Student: The target is DNA-directed RNA polymerase subunit Rpo11 from Thermoproteaceae: MLNLEILRLDDKHLEVKLKGESYTLFSPLVEYLSNDPDVEYVQFDVDHPLQENVYFKLKVRRGTPLEAVQRAVNTILADLEELEKGLLQ

The starting minibinder is: SEEEARARLLAALVAVRAYRRFLEEGLTEEEFLELLDEEAEEVGDSEEFREAMEDFKEAFRRRFERRRRQ

Backbone model:
């Protein structure tokens, strides 16, 4: 079961704790965000040894953290759509 | 607000997870939309989350419809 808790949210910072199953969801998100010029840093840690919690930290230099996440998600979905089109040809 | 942020993040994660599964498993469009409904019900119950999920679902519907017309 996917559960998300906001640990910090302000004009430039977003920190979340995600429980349930998240590594495979956040790995692509971190990759896209790390390439975003408006992102100052992005990081996540997986809680060991159980790997039940993911801690995600994001700081932006411009705009808001949620805007950066939204851009990353939109890009991920667009890239998946391009892959789908290739498979259906 | 904090709840809006939480709801939008959850919806985005659910949408991405469901879409990856759609491709990996070769689901039909109808099966994918049902998967979205099932995962949304399992994950969240806030009004903000349900609205965010409906937005994704409608966007996927419009995209599927456009592809079928081509």
């Amino acid at each position: 079961m996917l559960n998300l808790e906001i640990l910090r949210l302000d004009d430039k910072h977003l920190e979340v704790k995600l429980k349930g199953e998240s590594y495979t969801l956040f790995s692509p998100l971190v990759e896209y965000l790390s390439n975003d010029p408006d992102v100052e840093y992005v990081q996540f840690d997986v809680d060991h040894p159980l790997q039940e919690n993911v801690y995600f930290k994001l700081k932006v230099r411009r705009g808001t953290p949620l805007e950066a996440v939204q851009r990353a998600v939109n890009t991920i979905l667009a890239d998946l759509e391009e892959l789908e089109k290739g498979l259906l040809q | 607000s904090e709840e809006e942020a939480r709801a939008r993040l959850l919806a985005a994660l659910v949408a991405v997870r469901a879409y990856r599964r759609f491709l990996e498993e070769g689901l039909t469009e109808e099966e994918f939309l049902e998967l979205l409904d099932e995962e949304a019900e399992e994950v969240g119950d806030s009004e903000e989350f349900r609205e965010a999920m409906e937005d994704f679902k409608e966007a996927f519907r419009r995209r599927f419809e456009r592809r079928r017309r081509q």

Tutor: All structures and binding outcomes here are computed predictions, not measurements.

Student: What does L9I/F22K do in the binder's first helix?

Tutor: Binder L9 sits against target L4, L14, L66 and V69, and F22 lies against target E84. Predicted binding is greatly improved, so this mutant becomes the parent sequence. I9 keeps those contacts except V69, while K22 forms a salt bridge with E84. Binder R17 also pairs with target E21, and binder Y19 settles against E81 and E84. Lysine plausibly suits an acidic neighbor better than phenylalanine does, though either substitution could be responsible.

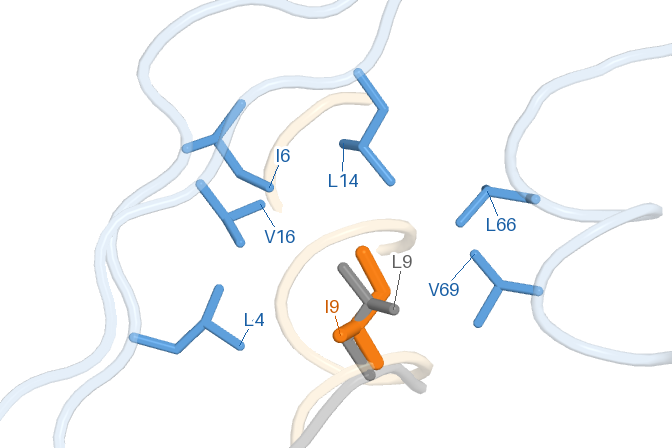
L9I near target L4, I6, L14, V16, L66 and V69, with the old side chain gray, the new one orange and the target blue. Each close-up shows one of several predicted models, with close polar atoms joined by dashes; some don't hold up in repeat predictions, and the text doesn't count them.

Student: What about R6M/V16F in the same helix?

Tutor: Binder R6 hydrogen-bonds to the backbone of target L4 and rests on L4 and I6; binder V16 meets target I76 and L77. The mutant underperforms badly in silico. M6 loses the hydrogen bond and only grazes the target, F16 reaches P28, I76 and L80, and the binder shifts, taking I9 off target L4 and L14. The lost anchor, the bulky ring or both may be to blame.

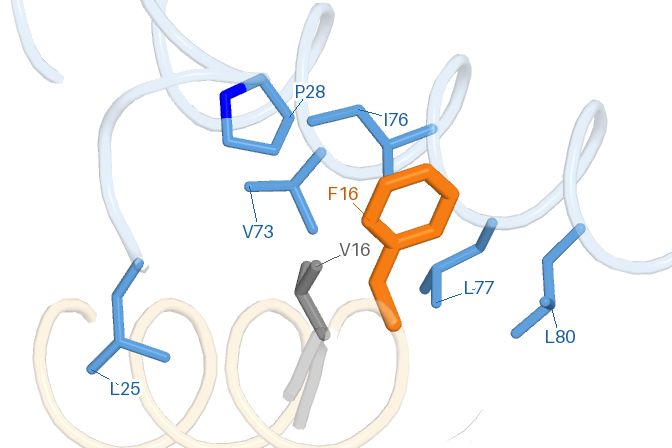
V16F with target L25, P28, V73, I76, L77 and L80.

Student: And V14I on its own?

Tutor: Binder V14 only brushes target L2. Predicted binding is essentially unchanged. The longer I14 rests on L2, while binder F56 loses contact with target L77. Extra packing at this edge seems to offer no net gain, and the parent sequence stays.

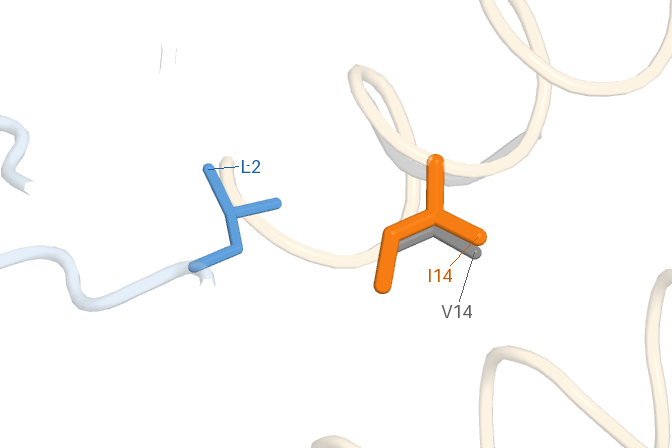
V14I beside target L2.

Student: What happens with A12G?

Tutor: Binder A12, in the first helix, presses its methyl group against target V73. The substitution is predicted to strengthen binding and joins the parent sequence. G12 hardly reaches V73, but binder I9 regains target V69. Glycine usually costs helix stability, yet here removing the methyl may let the helix sit more snugly.

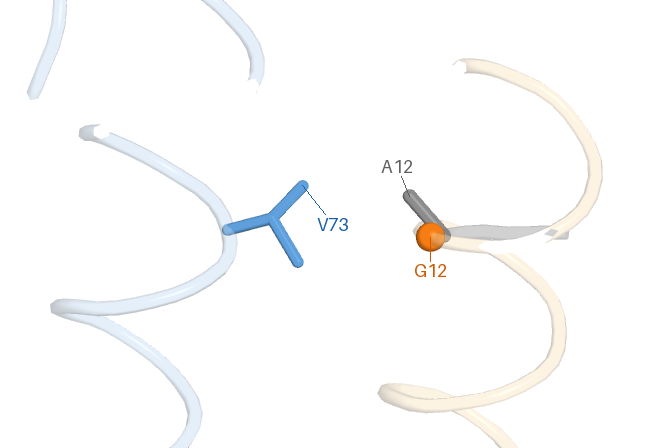
A12G opposite target V73.

Student: How does L23I/R63M compare?

Tutor: Binder L23 touches target L80, L83 and E84, and R63, in the third helix, forms a salt bridge with target E81. Predicted binding stays about level, so neither is kept. I23 holds L80 and E84 but loses L83, and M63 touches E81 without pairing charges. Both lost interactions appear dispensable.

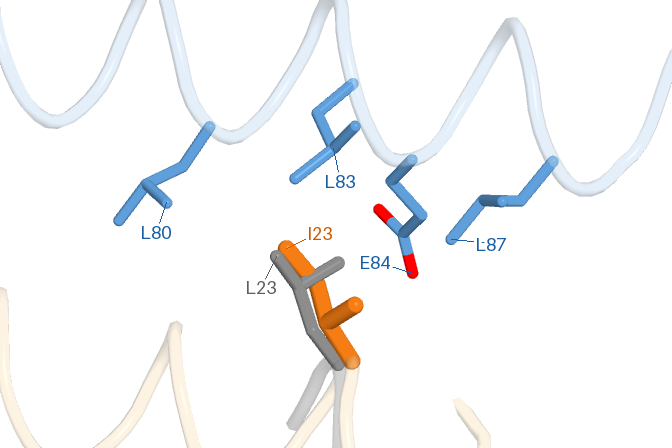
L23I with target L80, L83, E84 and L87.

Student: Suppose R63M comes with E2A instead?

Tutor: Binder E2, at the start of the first helix, leans on target I6, and R63 pairs with target E81. The mutant matches the parent sequence in silico. A2 still reaches I6 and M63 still touches E81, though binder Y19 loses some packing against E84. The acid at position 2 apparently contributes little.

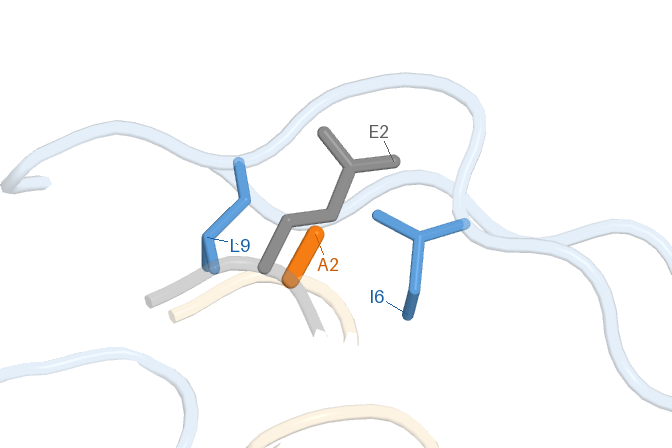
E2A near target I6 and L9.

Student: What about R8K/R67N?

Tutor: Binder R8 lies along target L66, while R67, in the third helix, makes salt bridges with target E81 and E84. Predicted binding is again about the same. K8 preserves the L66 contact, as a similarly long side chain might, whereas N67 just skims target K85. Binder K22 and R63 may provide enough positive charge without R67.

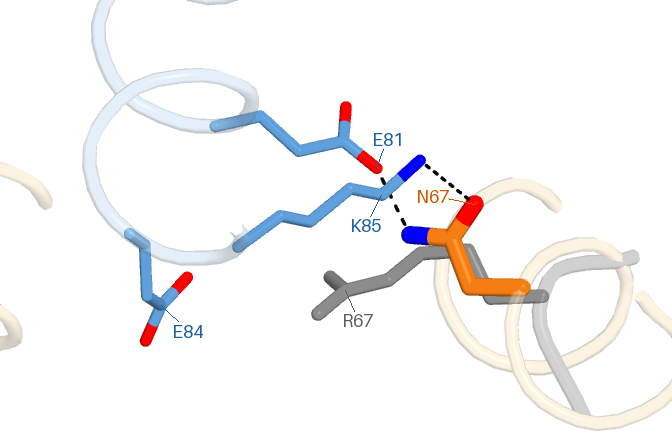
R67N with target E81, E84 and K85.

Student: And E2Y/L13V?

Tutor: Binder E2 touches target I6, and L13, midway along the first helix, nestles among target L18, L25 and F26. This pair is predicted to weaken binding. Y2 adds contact with target L9, but V13 retains only L25, and binder I9 loses target V69. Valine is probably too short to fill this hydrophobic patch, although the tyrosine's effect isn't isolated.

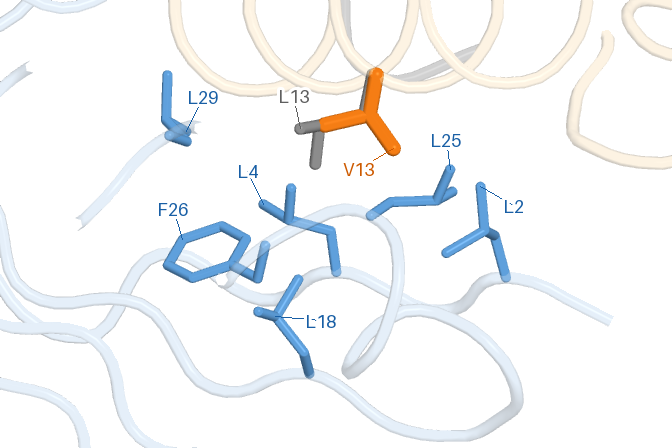
L13V among target L2, L4, L18, L25, F26 and L29.

Student: What does E2M/R63Y give?

Tutor: The parent sequence has E2 against target I6 and R63 bridging to target E81. There is no appreciable change in predicted binding. M2 and Y63 touch the same partners, minus the salt bridge, suggesting that both positions accept quite different chemistry.

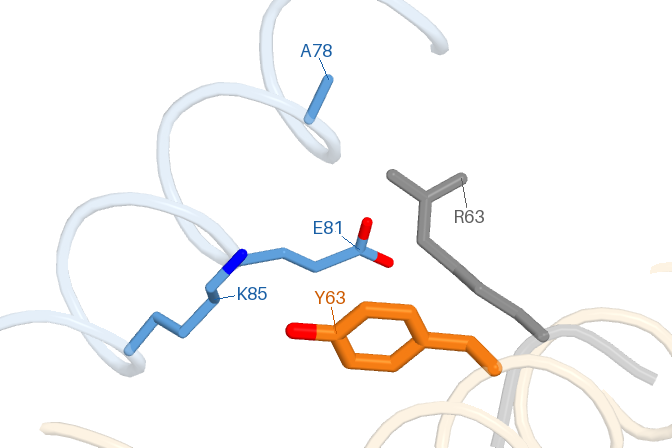
R63Y near target A78, E81 and K85.

Student: What happens with F56G?

Tutor: Binder F56 extends from the third helix onto target V73 and L77. The mutant performs about as well as the parent sequence in silico and isn't adopted. G56 makes no lasting target contact, so the ring seems unnecessary for the modelled interface. Whether the binder would fold as well without it is a separate question.

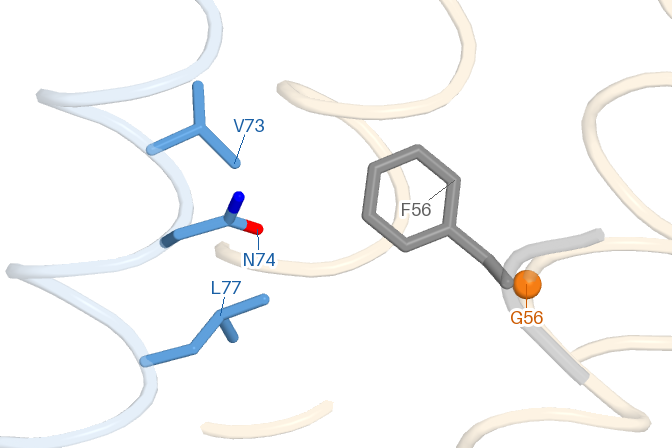
F56G opposite target V73, N74 and L77.

Student: How about E2R/R63M?

Tutor: This reverses the charge of binder E2, beside target I6, and replaces R63, the partner of target E81. Predicted binding is effectively unchanged. R2 gains a hydrogen bond to the I6 backbone, M63 keeps only uncharged contact with E81, and binder Y19 loses some packing on E84. The other R63M mutants fare similarly, so the new hydrogen bond seems to add little.

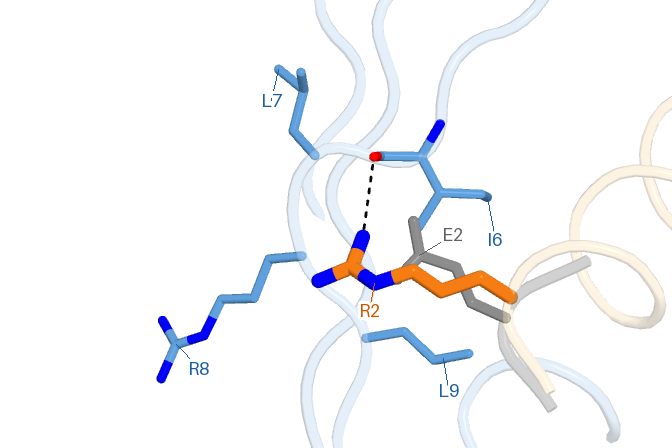
E2R with target I6, L7, R8 and L9.

Student: And G12R/E42I?

Tutor: Binder G12 has only glancing contact with target V73, as does E42, in the second helix, with target M1. Predicted binding is sharply reduced. R12 touches V73 and hydrogen-bonds to target Q70, while I42 stays marginal. Binder A5 gains target L66, but binder R8, I9 and F56 lose L66, V69 and V73 respectively. I suspect arginine wedges the helices apart, which would fit glycine's advantage over alanine, though E42I may contribute.

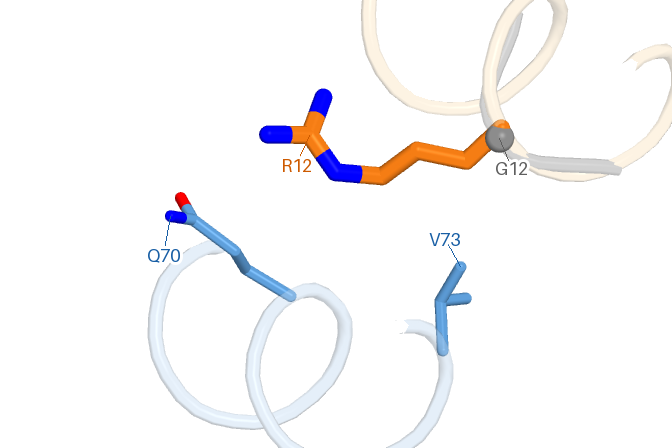
G12R with target Q70 and V73.

Student: What about F56M/R63Q, both in the third helix?

Tutor: Binder F56 covers target V73 and L77, and R63 pairs with target E81. The mutant is on a par with the parent sequence in silico. M56 finds no stable contact, while Q63 hydrogen-bonds to E81. This helix appears to play a supporting role.

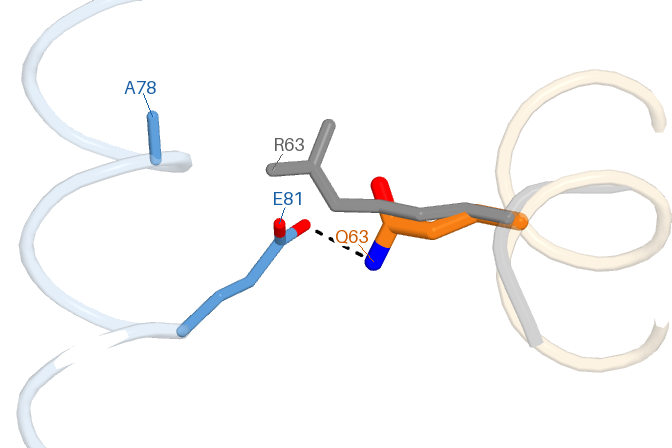
R63Q near target A78 and E81.

Student: What if we take R63L/R67Y?

Tutor: Both binder arginines form salt bridges with target E81, and R67 also pairs with E84. The mutant underperforms in silico. L63 merely touches E81, and Y67 lies against target K85. Since other mutants tolerate losing either arginine, removing both may leave the acidic patch short of partners. A poor fit of these particular replacements is also possible.

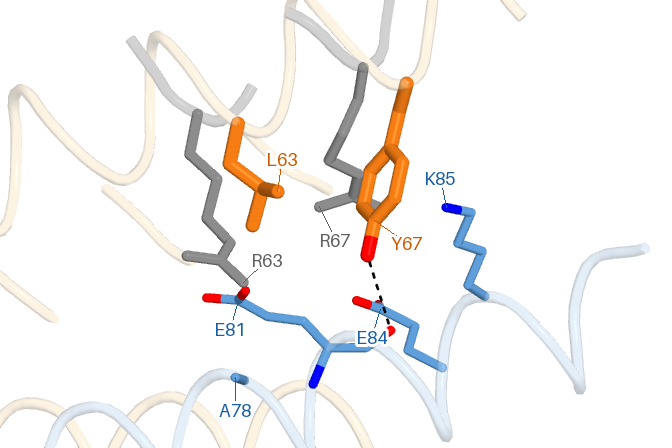
R63L/R67Y with target A78, E81, E84 and K85.

Student: And S1Y/A5F, at the binder's N-terminus?

Tutor: Binder S1 has no persistent target contact, and A5 sits lightly beside target L9 and L66. The pair is predicted to weaken binding substantially. Y1 remains unengaged, while F5 presses on target L9 and L66. Binder V16 gains target V73, but binder I9 loses L66. The ring at position 5 may crowd out I9, though it isn't tested alone.

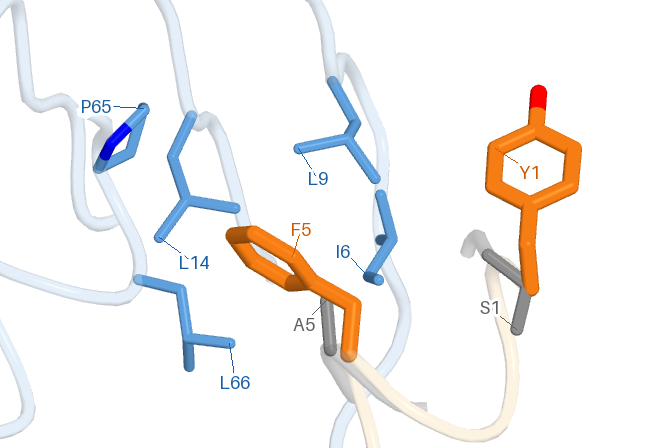
S1Y/A5F with target I6, L9, L14, P65 and L66.

Student: What does G12P/Y19N do?

Tutor: Binder G12 grazes target V73, while Y19 spreads across target L77, L80, E81 and E84 and hydrogen-bonds to E84. Predicted binding is reduced. P12 touches V73, N19 keeps only L80, and binder E2, R6 and I9 lose packing against target I6, L4 and V69 respectively. Proline may distort the helix and crowd V73, and asparagine cannot cover what tyrosine does; either could explain the drop.

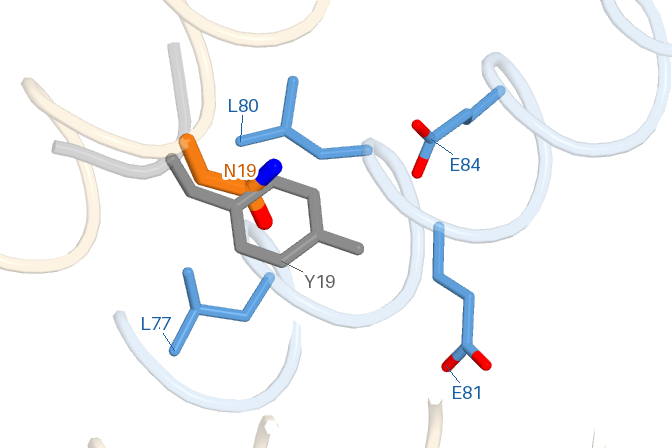
Y19N with target L77, L80, E81 and E84.

Student: Which design comes out best overall?

Tutor: The one carrying L9I/A12G/F22K, which far outperforms the starting design in silico: SEEEARARILAGLVAVRAYRRKLEEGLTEEEFLELLDEEAEEVGDSEEFREAMEDFKEAFRRRFERRRRQ

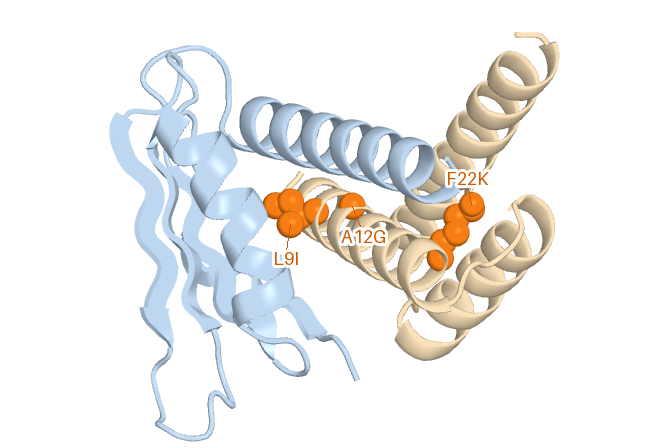
The final complex, with the target pale blue, the binder pale orange and side chains that differ from the start as orange spheres.

Student: So what does this target want from a binder?

Tutor: The predictions favor a closely seated first helix with aliphatic side chains: I9 against target L4, L14, L66 and V69, L13 against L18, L25 and F26, and V16 against L25, I76 and L77. They favor glycine at binder position 12, opposite target V73, and a small residue at 5. Binder R6 supplies a hydrogen bond to the target's L4 backbone, and Y19 spans target L77 to E84.

Near target E81 and E84, they favor positive charge, from binder K22 and at least one of R63 and R67. Binder positions 2, 14 and 56 look more forgiving.

The predictions disfavor mutants that add bulk at 5, 12 or 16, put proline at 12, shorten 13 or 19, or remove R6, although each of those lessons comes from paired substitutions.